The target is the addiction module toxin RelE from unclassified Theionarchaea.

Target sequence: MSYDLTFSALALKKLKKLDKRNALHILKKLEKIAHSPAHFLEPLRRINAYKVRAGDYRIIVECDHEQEILFVMTLGHRSAIYKEIQRFKI

Starting minibinder sequence: MFKFFRELIDKVLDKDDDEEAFQKFVKLFAEQFGIPEEEVLERLKKARKIKDKEERKRKEKEVFDKMMKEFSKKLKEKYSGKKVLEELLQ

The two are predicted to dock like this:
């Protein structure tokens, strides 16, 4: 079952700041996951969301099974992603 | 729809009287869906004036749900994986 890949406004802003090669690498990885999402998403422990690894980058996503959307919440370098995740703990 | 955000909305609204948590959530929500913060607050204005706590929460949830539905559709149209890929390949 293939999901629609959609970016939050925040995630797109961050993606556009990356060099083109890294942005394409991330996008290709996300497209693969959206094509077959079930078993390759790493759940986060304290947030109902998932982490995707693409080289030195980490992407935080939500799977909306009702609408079949893979929603990209945020992304960043592996060294900074923990701080990004904390923003979703309110 | 957007299970993570629905859970977070419930949590924030259950913290009645925690204006800091509410404002932090509004900022996060606005960033995610590409909505000006002022517009988010304006759409919530009427619901937030309701005196009955349970009715206020119900109406606030309805407003957030409508915004998520409306603006996720806009994100899907503008920021789908296909459209983002096309922009990166230019």
């Amino acid at each position: 079952m293939s999901y629609d890949l959609t970016f939050s406004a925040l995630a797109l802003k961050k993606l556009k700041k990356l060099d083109k090669r890294n942005a394409l690498h991330i996008l290709k990885k996300l497209e693969k996951i959206a094509h077959s999402p079930a078993h390759f998403l790493e759940p986060l422990r304290r947030i109902n969301a998932y982490k995707v690894r693409a080289g030195d980058y980490r992407i935080i996503v939500e799977c909306d099974h009702e609408q079949e959307i893979l929603f990209v919440m945020t992304l960043g370098h592996r060294s900074a992603i923990y701080k990004e995740i904390q923003r979703f703990k309110i | 729809m957007f299970k993570f955000f629905r859970e977070l909305i419930d949590k924030v609204l259950d913290k009645d009287d925690d204006e800091e948590a509410f404002q932090k959530f509004v900022k996060l929500f606005a960033e995610q869906f590409g909505i000006p913060e002022e517009e988010v607050l304006e759409r919530l204005k009427k619901a937030r004036k309701i005196k009955d706590k349970e009715e206020r929460k119900r109406k606030e949830k309805e407003v957030f749900d409508k915004m998520m539905k409306e603006f996720s559709k806009k994100l899907k149209e503008k920021y789908s994986g296909k459209k983002v890929l096309e922009e990166l390949l230019q």

All structures and binding effects here come from prediction, not measurement.

## Variant 1: Glu87 to Ile

Bearing the Glu87 to Ile substitution in helix 5, the binder is predicted to bind more strongly than the starting design. Glu87 forms a salt bridge with target Lys16, whereas Ile87 packs against it. Covering the lysine's hydrocarbon stem may be worth more than an exposed charge pair. This variant becomes the baseline.

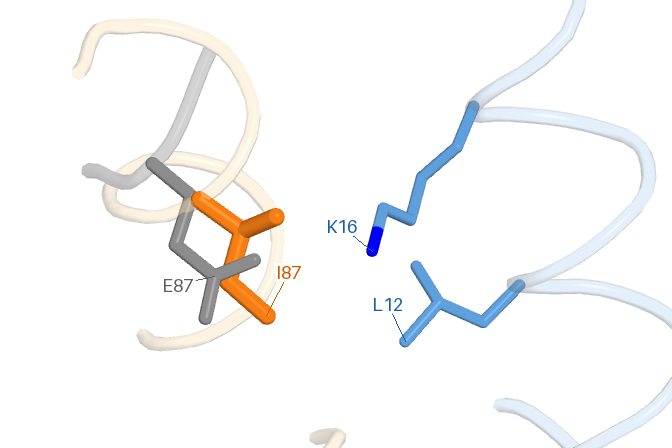
Glu87 to Ile beside target Leu12 and Lys16, with the old side chain gray, the new one orange and target residues blue. Here and below, any dashes link polar atoms that lie close in one sampled model; the text goes by what most predictions agree on, which may be fewer bonds.

## Variant 2: Asp65 to Glu

Carrying Asp65 to Glu in helix 4, the binder improves on the baseline in predicted binding. Neither residue keeps contact with the target. Elsewhere, binder Gln32 and Phe71 gain packing against target Ser8 while other packing is lost, so the contacts offer no clear explanation. Glu65 is kept.

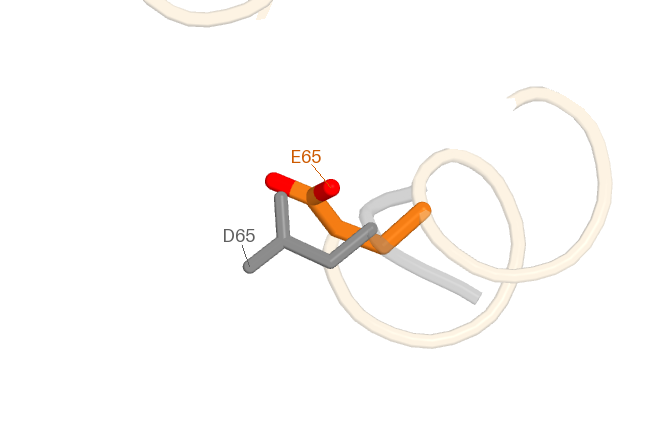
Asp65 to Glu, with no target residue near enough to draw.

## Variant 3: Leu8 to Gln

The computed affinity with Leu8 to Gln in helix 1 roughly equals the baseline's. Glutamine retains leucine's packing against target Ile90 and adds a hydrogen bond to the target Phe88 backbone, which perhaps only repays the cost of removing water from the amide. The baseline stands.

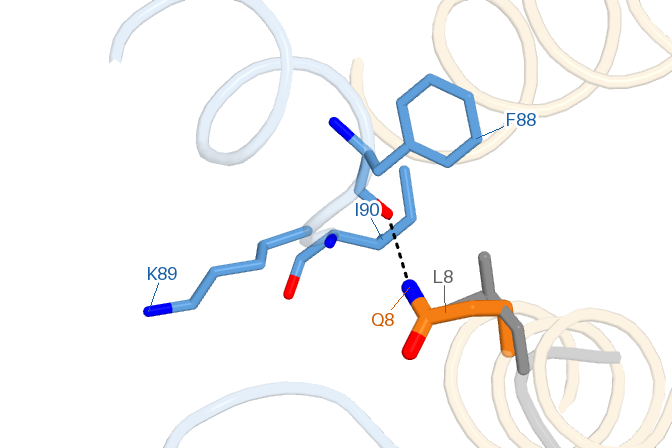
Leu8 to Gln beside target Phe88, Lys89 and Ile90.

## Variant 4: Positions 3, 8, 33 and 71

Lys3 to Leu, Leu8 to Gln, Phe33 to Ala and Phe71 to Arg together leave the binder's modelled hold tighter than the baseline's. In helix 1, Leu3 keeps the backbone hydrogen bond to target Glu62 and adds packing against target Glu62 and Asp64. Binder Gln8 and Arg71 lose their predecessors' contacts, and position 33 still only grazes target Ala9. Binder Met1 gains packing against target Thr6 and Phe71. A better-seated N-terminus may be responsible, though no substitution can be credited alone. All four enter the baseline.

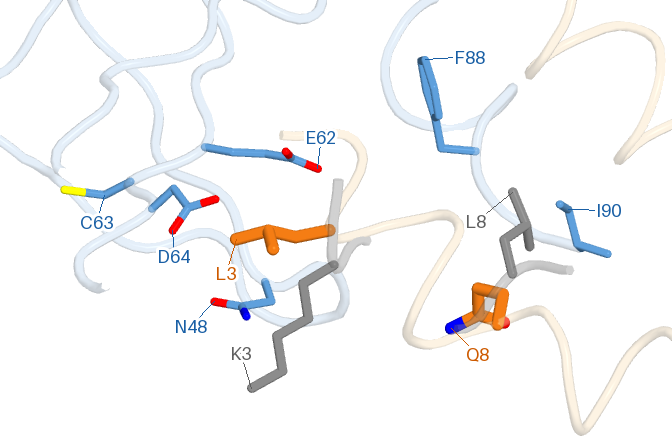
Lys3 to Leu and Leu8 to Gln, with target Glu62, Asp64, Phe88 and Ile90.

## Variant 5: Positions 7, 15, 33 and 76

Modelled with the target, the variant combining Glu7 to Asp, Lys15 to Arg, Ala33 to Ser and Lys76 to Leu seems to bind much like the baseline. The shorter Asp7 loses the hydrogen bond to target Asn48, while Leu76 in helix 4 keeps contact with target Ile69 and adds Thr6. Positions 15 and 33 remain marginal. Gains and losses may cancel, and nothing is kept.

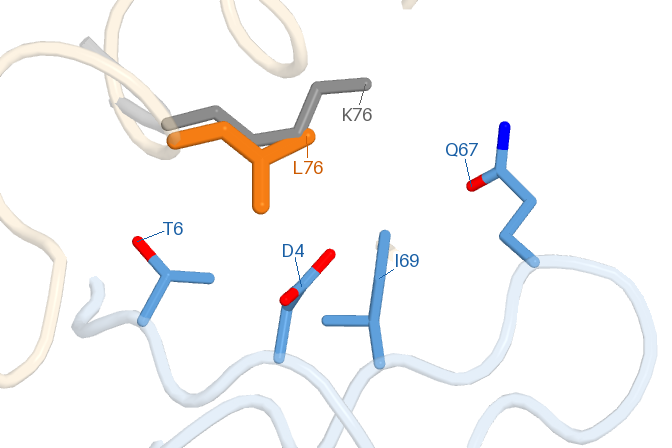
Lys76 to Leu beside target Asp4, Thr6, Gln67 and Ile69.

## Variant 6: Positions 2, 75, 79 and 88

I read Phe2 to Ala, Leu75 to Phe, Tyr79 to Gln and Leu88 to Phe together as a large predicted loss against the baseline. In helix 4, Gln79 keeps the backbone hydrogen bond to target Phe7 but loses the ring's packing against target Phe7 and Ala9. Ala2 loses the bond to target Glu62, and binder Met1 leaves target Thr6, Asp64 and Ile69. Both new phenylalanines touch more target residues than the leucines do, evidently without compensating. The cause is not isolated, and the set is dropped.

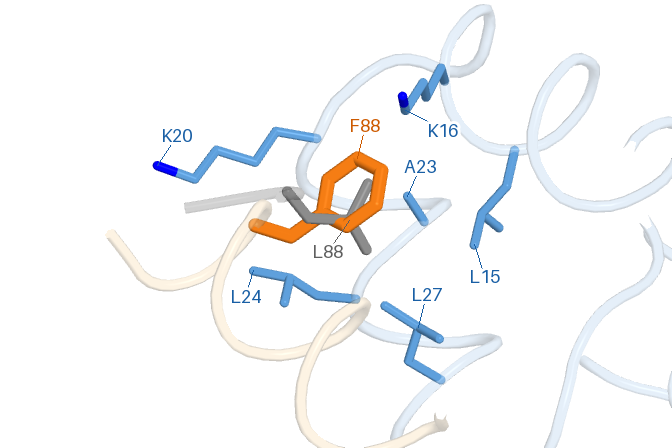
Leu88 to Phe among target Leu15, Lys16, Lys20, Ala23, Leu24 and Leu27.

## Variant 7: Positions 3, 9, 30 and 32

Bearing Leu3 to Lys, Ile9 to Val, Ala30 to Ser and Gln32 to Met, the binder is expected to bind about as strongly as the baseline. Lys3 preserves the backbone bond to target Glu62. In helix 2, Met32 trades a hydrogen bond to target Met73 for packing against target Leu10 and Phe71, possibly an even exchange. Positions 9 and 30 stay off the interface. None is adopted.

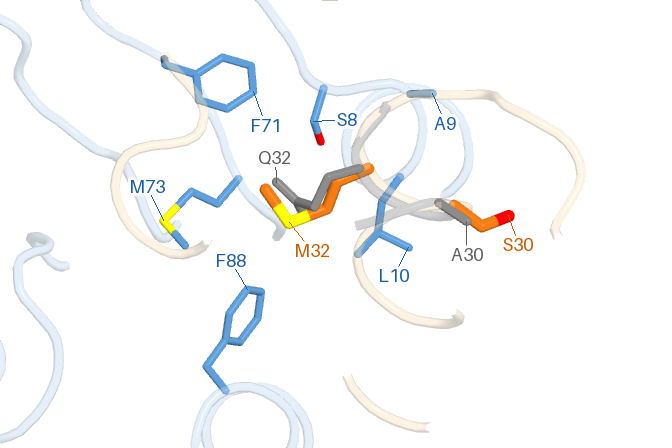
Gln32 to Met and Ala30 to Ser, with target Ser8, Leu10, Phe71 and Met73.

## Variant 8: Leu85 to Phe

Carrying Leu85 to Phe in helix 5, the binder is essentially unchanged from the baseline in predicted binding. Leucine touches target Leu27, and the ring also reaches target Leu24. Binder Leu88 and Leu89 already cover that residue, which may leave little to gain. Leu85 stays.

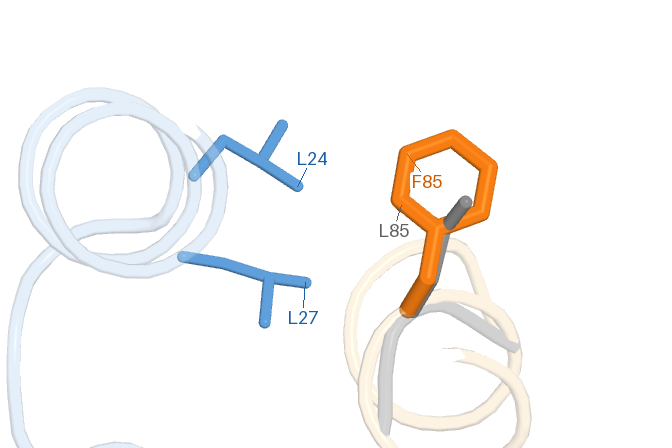
Leu85 to Phe beside target Leu24 and Leu27.

## Variant 9: Leu85 to Met

The predicted affinity with Leu85 to Met is level with the baseline's. Flexible methionine likewise spans target Leu24 and Leu27, suggesting that leucine is already large enough for this hydrophobic patch. It is not carried forward.

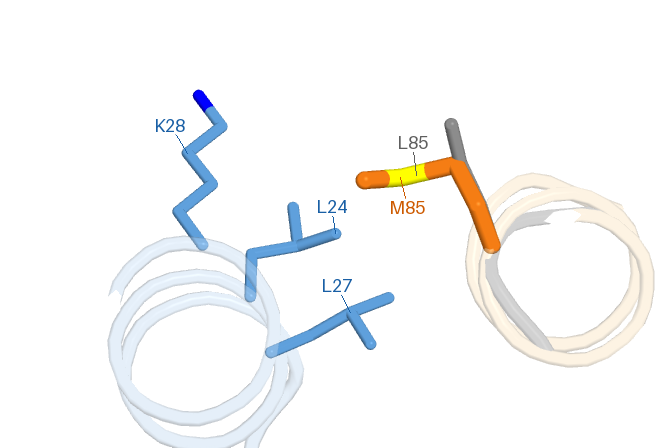
Leu85 to Met beside target Leu24, Leu27 and Lys28.

## Variant 10: Leu28 to Phe

Leu28 to Phe in helix 2 leaves the computed hold about where the baseline has it. The ring keeps contact with target Arg87 and Phe88 but exchanges target Ile90 for Leu10, apparently moving the packing without adding to it. Leu28 remains.

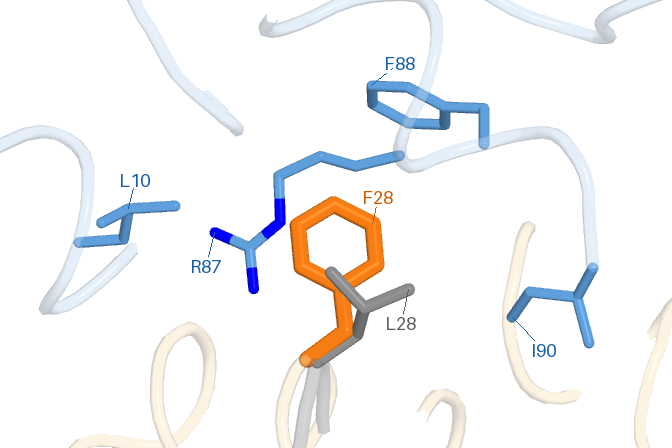
Leu28 to Phe beside target Leu10, Arg87, Phe88 and Ile90.

## Variant 11: Lys24 to Thr

The modelled Lys24 to Thr variant seems no different from the baseline as a binder. From helix 2, lysine hydrogen-bonds to the target Lys89 backbone and rests against target Ile90, whereas threonine scarcely reaches the target. These contacts with the target's tail probably contribute little. The baseline stands.

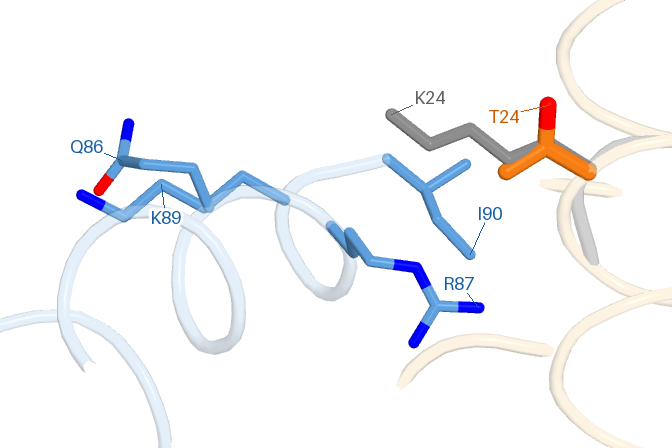
Lys24 to Thr beside target Gln86, Arg87, Lys89 and Ile90.

## Variant 12: Phe2 to Lys

As I see it, Phe2 to Lys in the N-terminal loop is a predicted loss against the baseline. Lysine keeps the backbone bond to target Glu62 and adds a hydrogen bond to target Gln67. However, binder Met1 loses target Thr6, Asp64 and Ile69, as it does in the variant containing Ala2. The phenylalanine may help position its neighbour, and it stays.

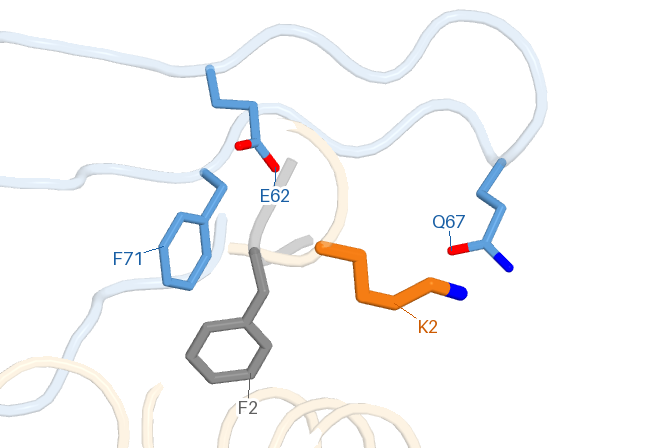
Phe2 to Lys beside target Glu62, Gln67 and Phe71.

## Variant 13: Leu3 to Met

Bearing Leu3 to Met, the binder is predicted to bind with about the baseline's strength. Methionine reproduces leucine's backbone bond to target Glu62 and its packing against target Glu62 and Asp64, as befits a similarly sized nonpolar residue. Leu3 is retained.

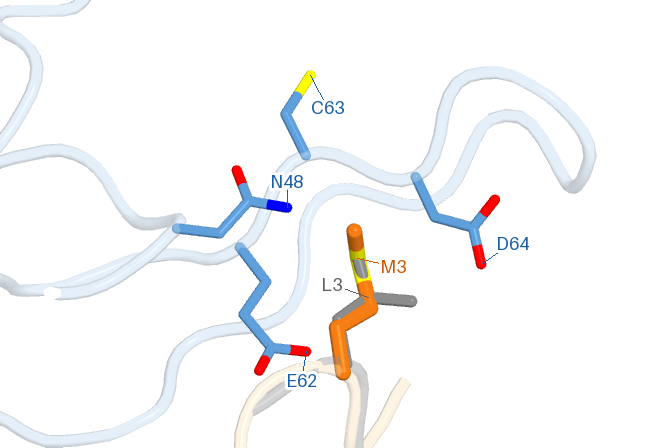
Leu3 to Met beside target Asn48, Glu62, Cys63 and Asp64.

## Variant 14: Gln32 to Ser

Carrying Gln32 to Ser, the binder roughly matches the baseline in computed binding. Serine gives up packing against target Ser8, Met73 and Phe88, along with the hydrogen bond to that methionine's backbone. The backbone bond to target Ala9 survives and may matter more than the side chain. Gln32 remains.

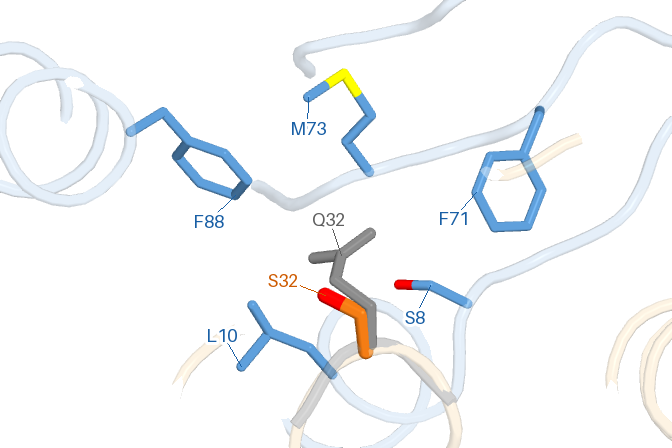
Gln32 to Ser beside target Ser8, Leu10, Phe71, Met73 and Phe88.

## Variant 15: Leu3 to Phe

The expected affinity with Leu3 to Phe is about equal to the baseline's. The ring makes leucine's contacts with target Glu62 and Asp64, while a few contacts elsewhere slip, including binder Phe4 against target Met73. Extra bulk appears merely tolerated, and is not adopted.

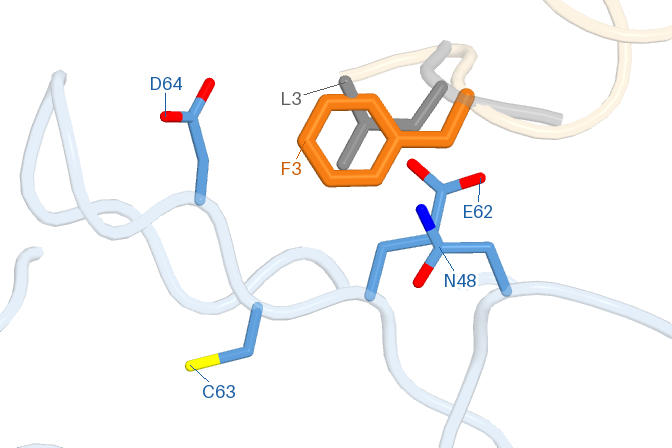
Leu3 to Phe beside target Asn48, Glu62, Cys63 and Asp64.

## Variant 16: Positions 3, 24, 31 and 75

Leu3 to Ser, Lys24 to Leu, Glu31 to Arg and Leu75 to Val leave the predicted hold far looser than the baseline's. The binder cannot be placed reliably, so its new contacts are unknown. In the baseline, Glu31 in helix 2 forms a salt bridge with target Arg87, and reversing its charge could cause repulsion. Shortening Leu3 and Leu75 could also cost packing, the latter against target Phe71. Blame cannot be assigned singly, and all four are dropped.

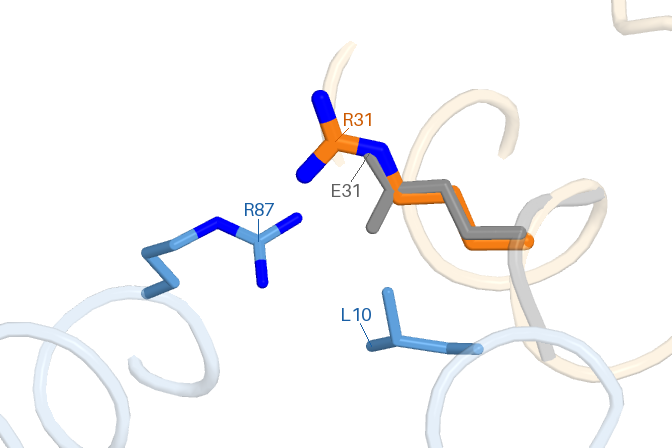
Glu31 to Arg, laid onto the baseline's pose, beside target Leu10 and Arg87.

## Variant 17: Met1 to Arg

Modelled in complex, the Met1 to Arg variant seems a weaker binder than the baseline. Arginine still lies against target Thr6, Ile69 and Phe71, adding a salt bridge to target Asp4 and a hydrogen bond to target Thr6, but the backbone bond to target Asp64 disappears. That loss, or placing charge on a largely nonpolar patch, may outweigh the additions. Met1 stays.

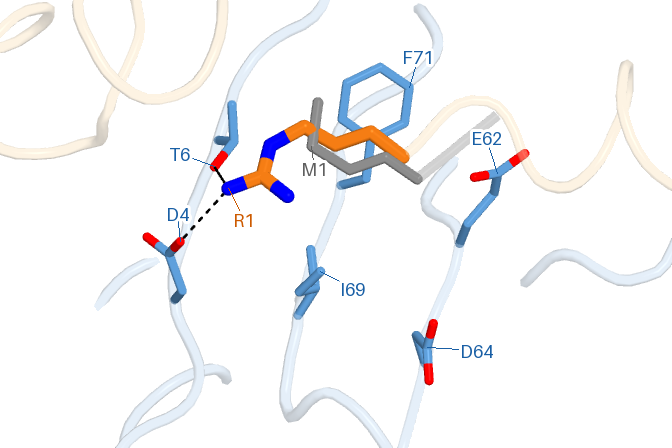
Met1 to Arg beside target Asp4, Thr6, Asp64, Ile69 and Phe71.

## Variant 18: Val12 to Ile

I take Val12 to Ile in helix 1 as a non-event for predicted binding relative to the baseline. Isoleucine turns a glancing contact with target Ile90 into packing, while binder Lys24 loses its bond to target Lys89. The target's tail again seems to offer little reward, and Val12 remains.

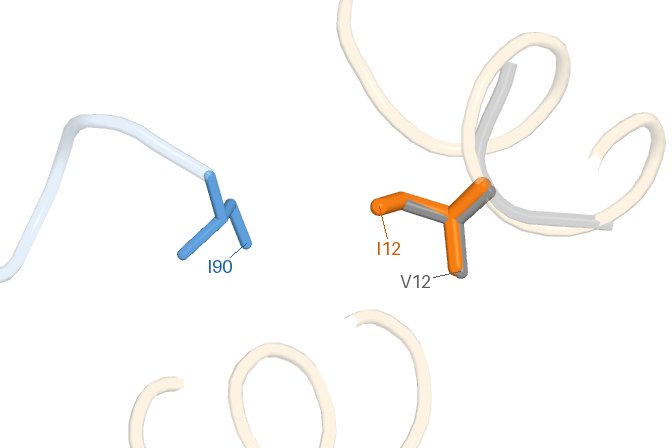
Val12 to Ile beside target Ile90.

## Variant 19: Gln32 to Met

Bearing Gln32 to Met alone, the binder is predicted to bind much as the baseline does. Methionine loses the hydrogen bond to target Met73 and gains packing against target Leu10 and Phe71. Like glutamine and serine, it keeps the backbone bond to target Ala9, which may explain the tolerance. It is not kept.

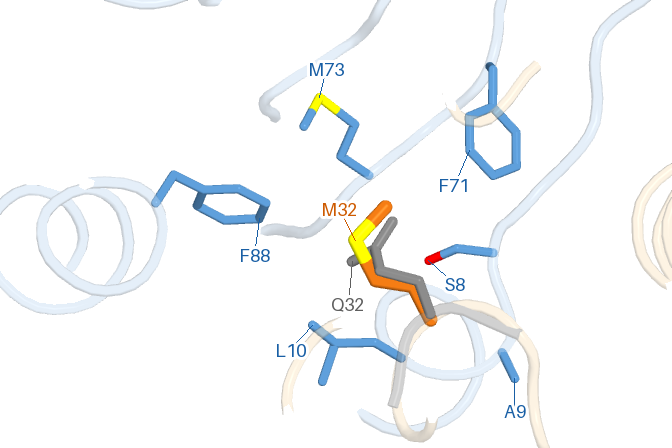
Gln32 to Met beside target Ser8, Ala9, Leu10, Phe71, Met73 and Phe88.

## What the predictions favor

The best design is variant 4, with a confidently modelled interface and predicted binding far better than at the start. It carries Lys3 to Leu, Leu8 to Gln, Phe33 to Ala, Asp65 to Glu, Phe71 to Arg and Glu87 to Ile.

Final sequence: MFLFFREQIDKVLDKDDDEEAFQKFVKLFAEQAGIPEEEVLERLKKARKIKDKEERKRKEKEVFEKMMKERSKKLKEKYSGKKVLEILLQ

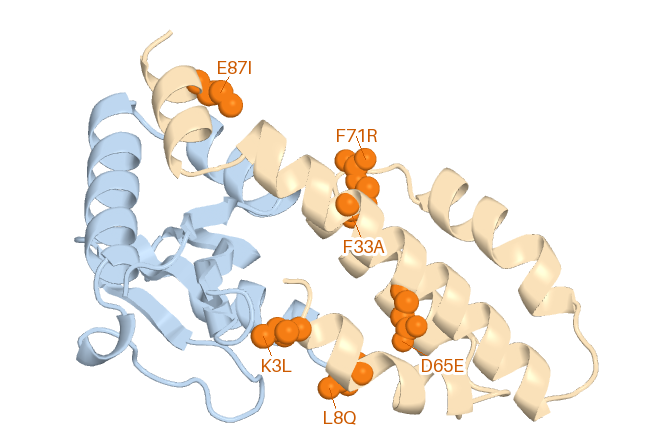
The final complex, with the target pale blue, the binder pale orange and side chains that differ from the start as orange spheres.

The predictions favor a nonpolar binder N-terminus, with Met1 against target Thr6, Ile69 and Phe71, Phe2 beside it, and Phe4 against target Ile47, Met73 and Phe88. Backbone hydrogen bonds tie this segment to target Glu62 and Asp64. Others link binder Glu31 and Gln32 to target Leu10 and Ala9, and binder Tyr79 and Gly81 to target Phe7 and Leu5. In helix 5, Ile87 is favored over glutamate against target Lys16, while aliphatic residues at 84, 85, 88 and 89 cover the patch around target Leu24 and Leu27.

Binder positions 3, 24 and 32 accept varied side chains, and extra bulk at 12, 28 or 85 brings no predicted gain. The models disfavor Arg1 and Lys2 despite their new polar contacts. Keeping acidic Glu31 opposite target Arg87 and aromatic Tyr79 against target Phe7 also looks prudent, although that evidence comes only from combined substitutions.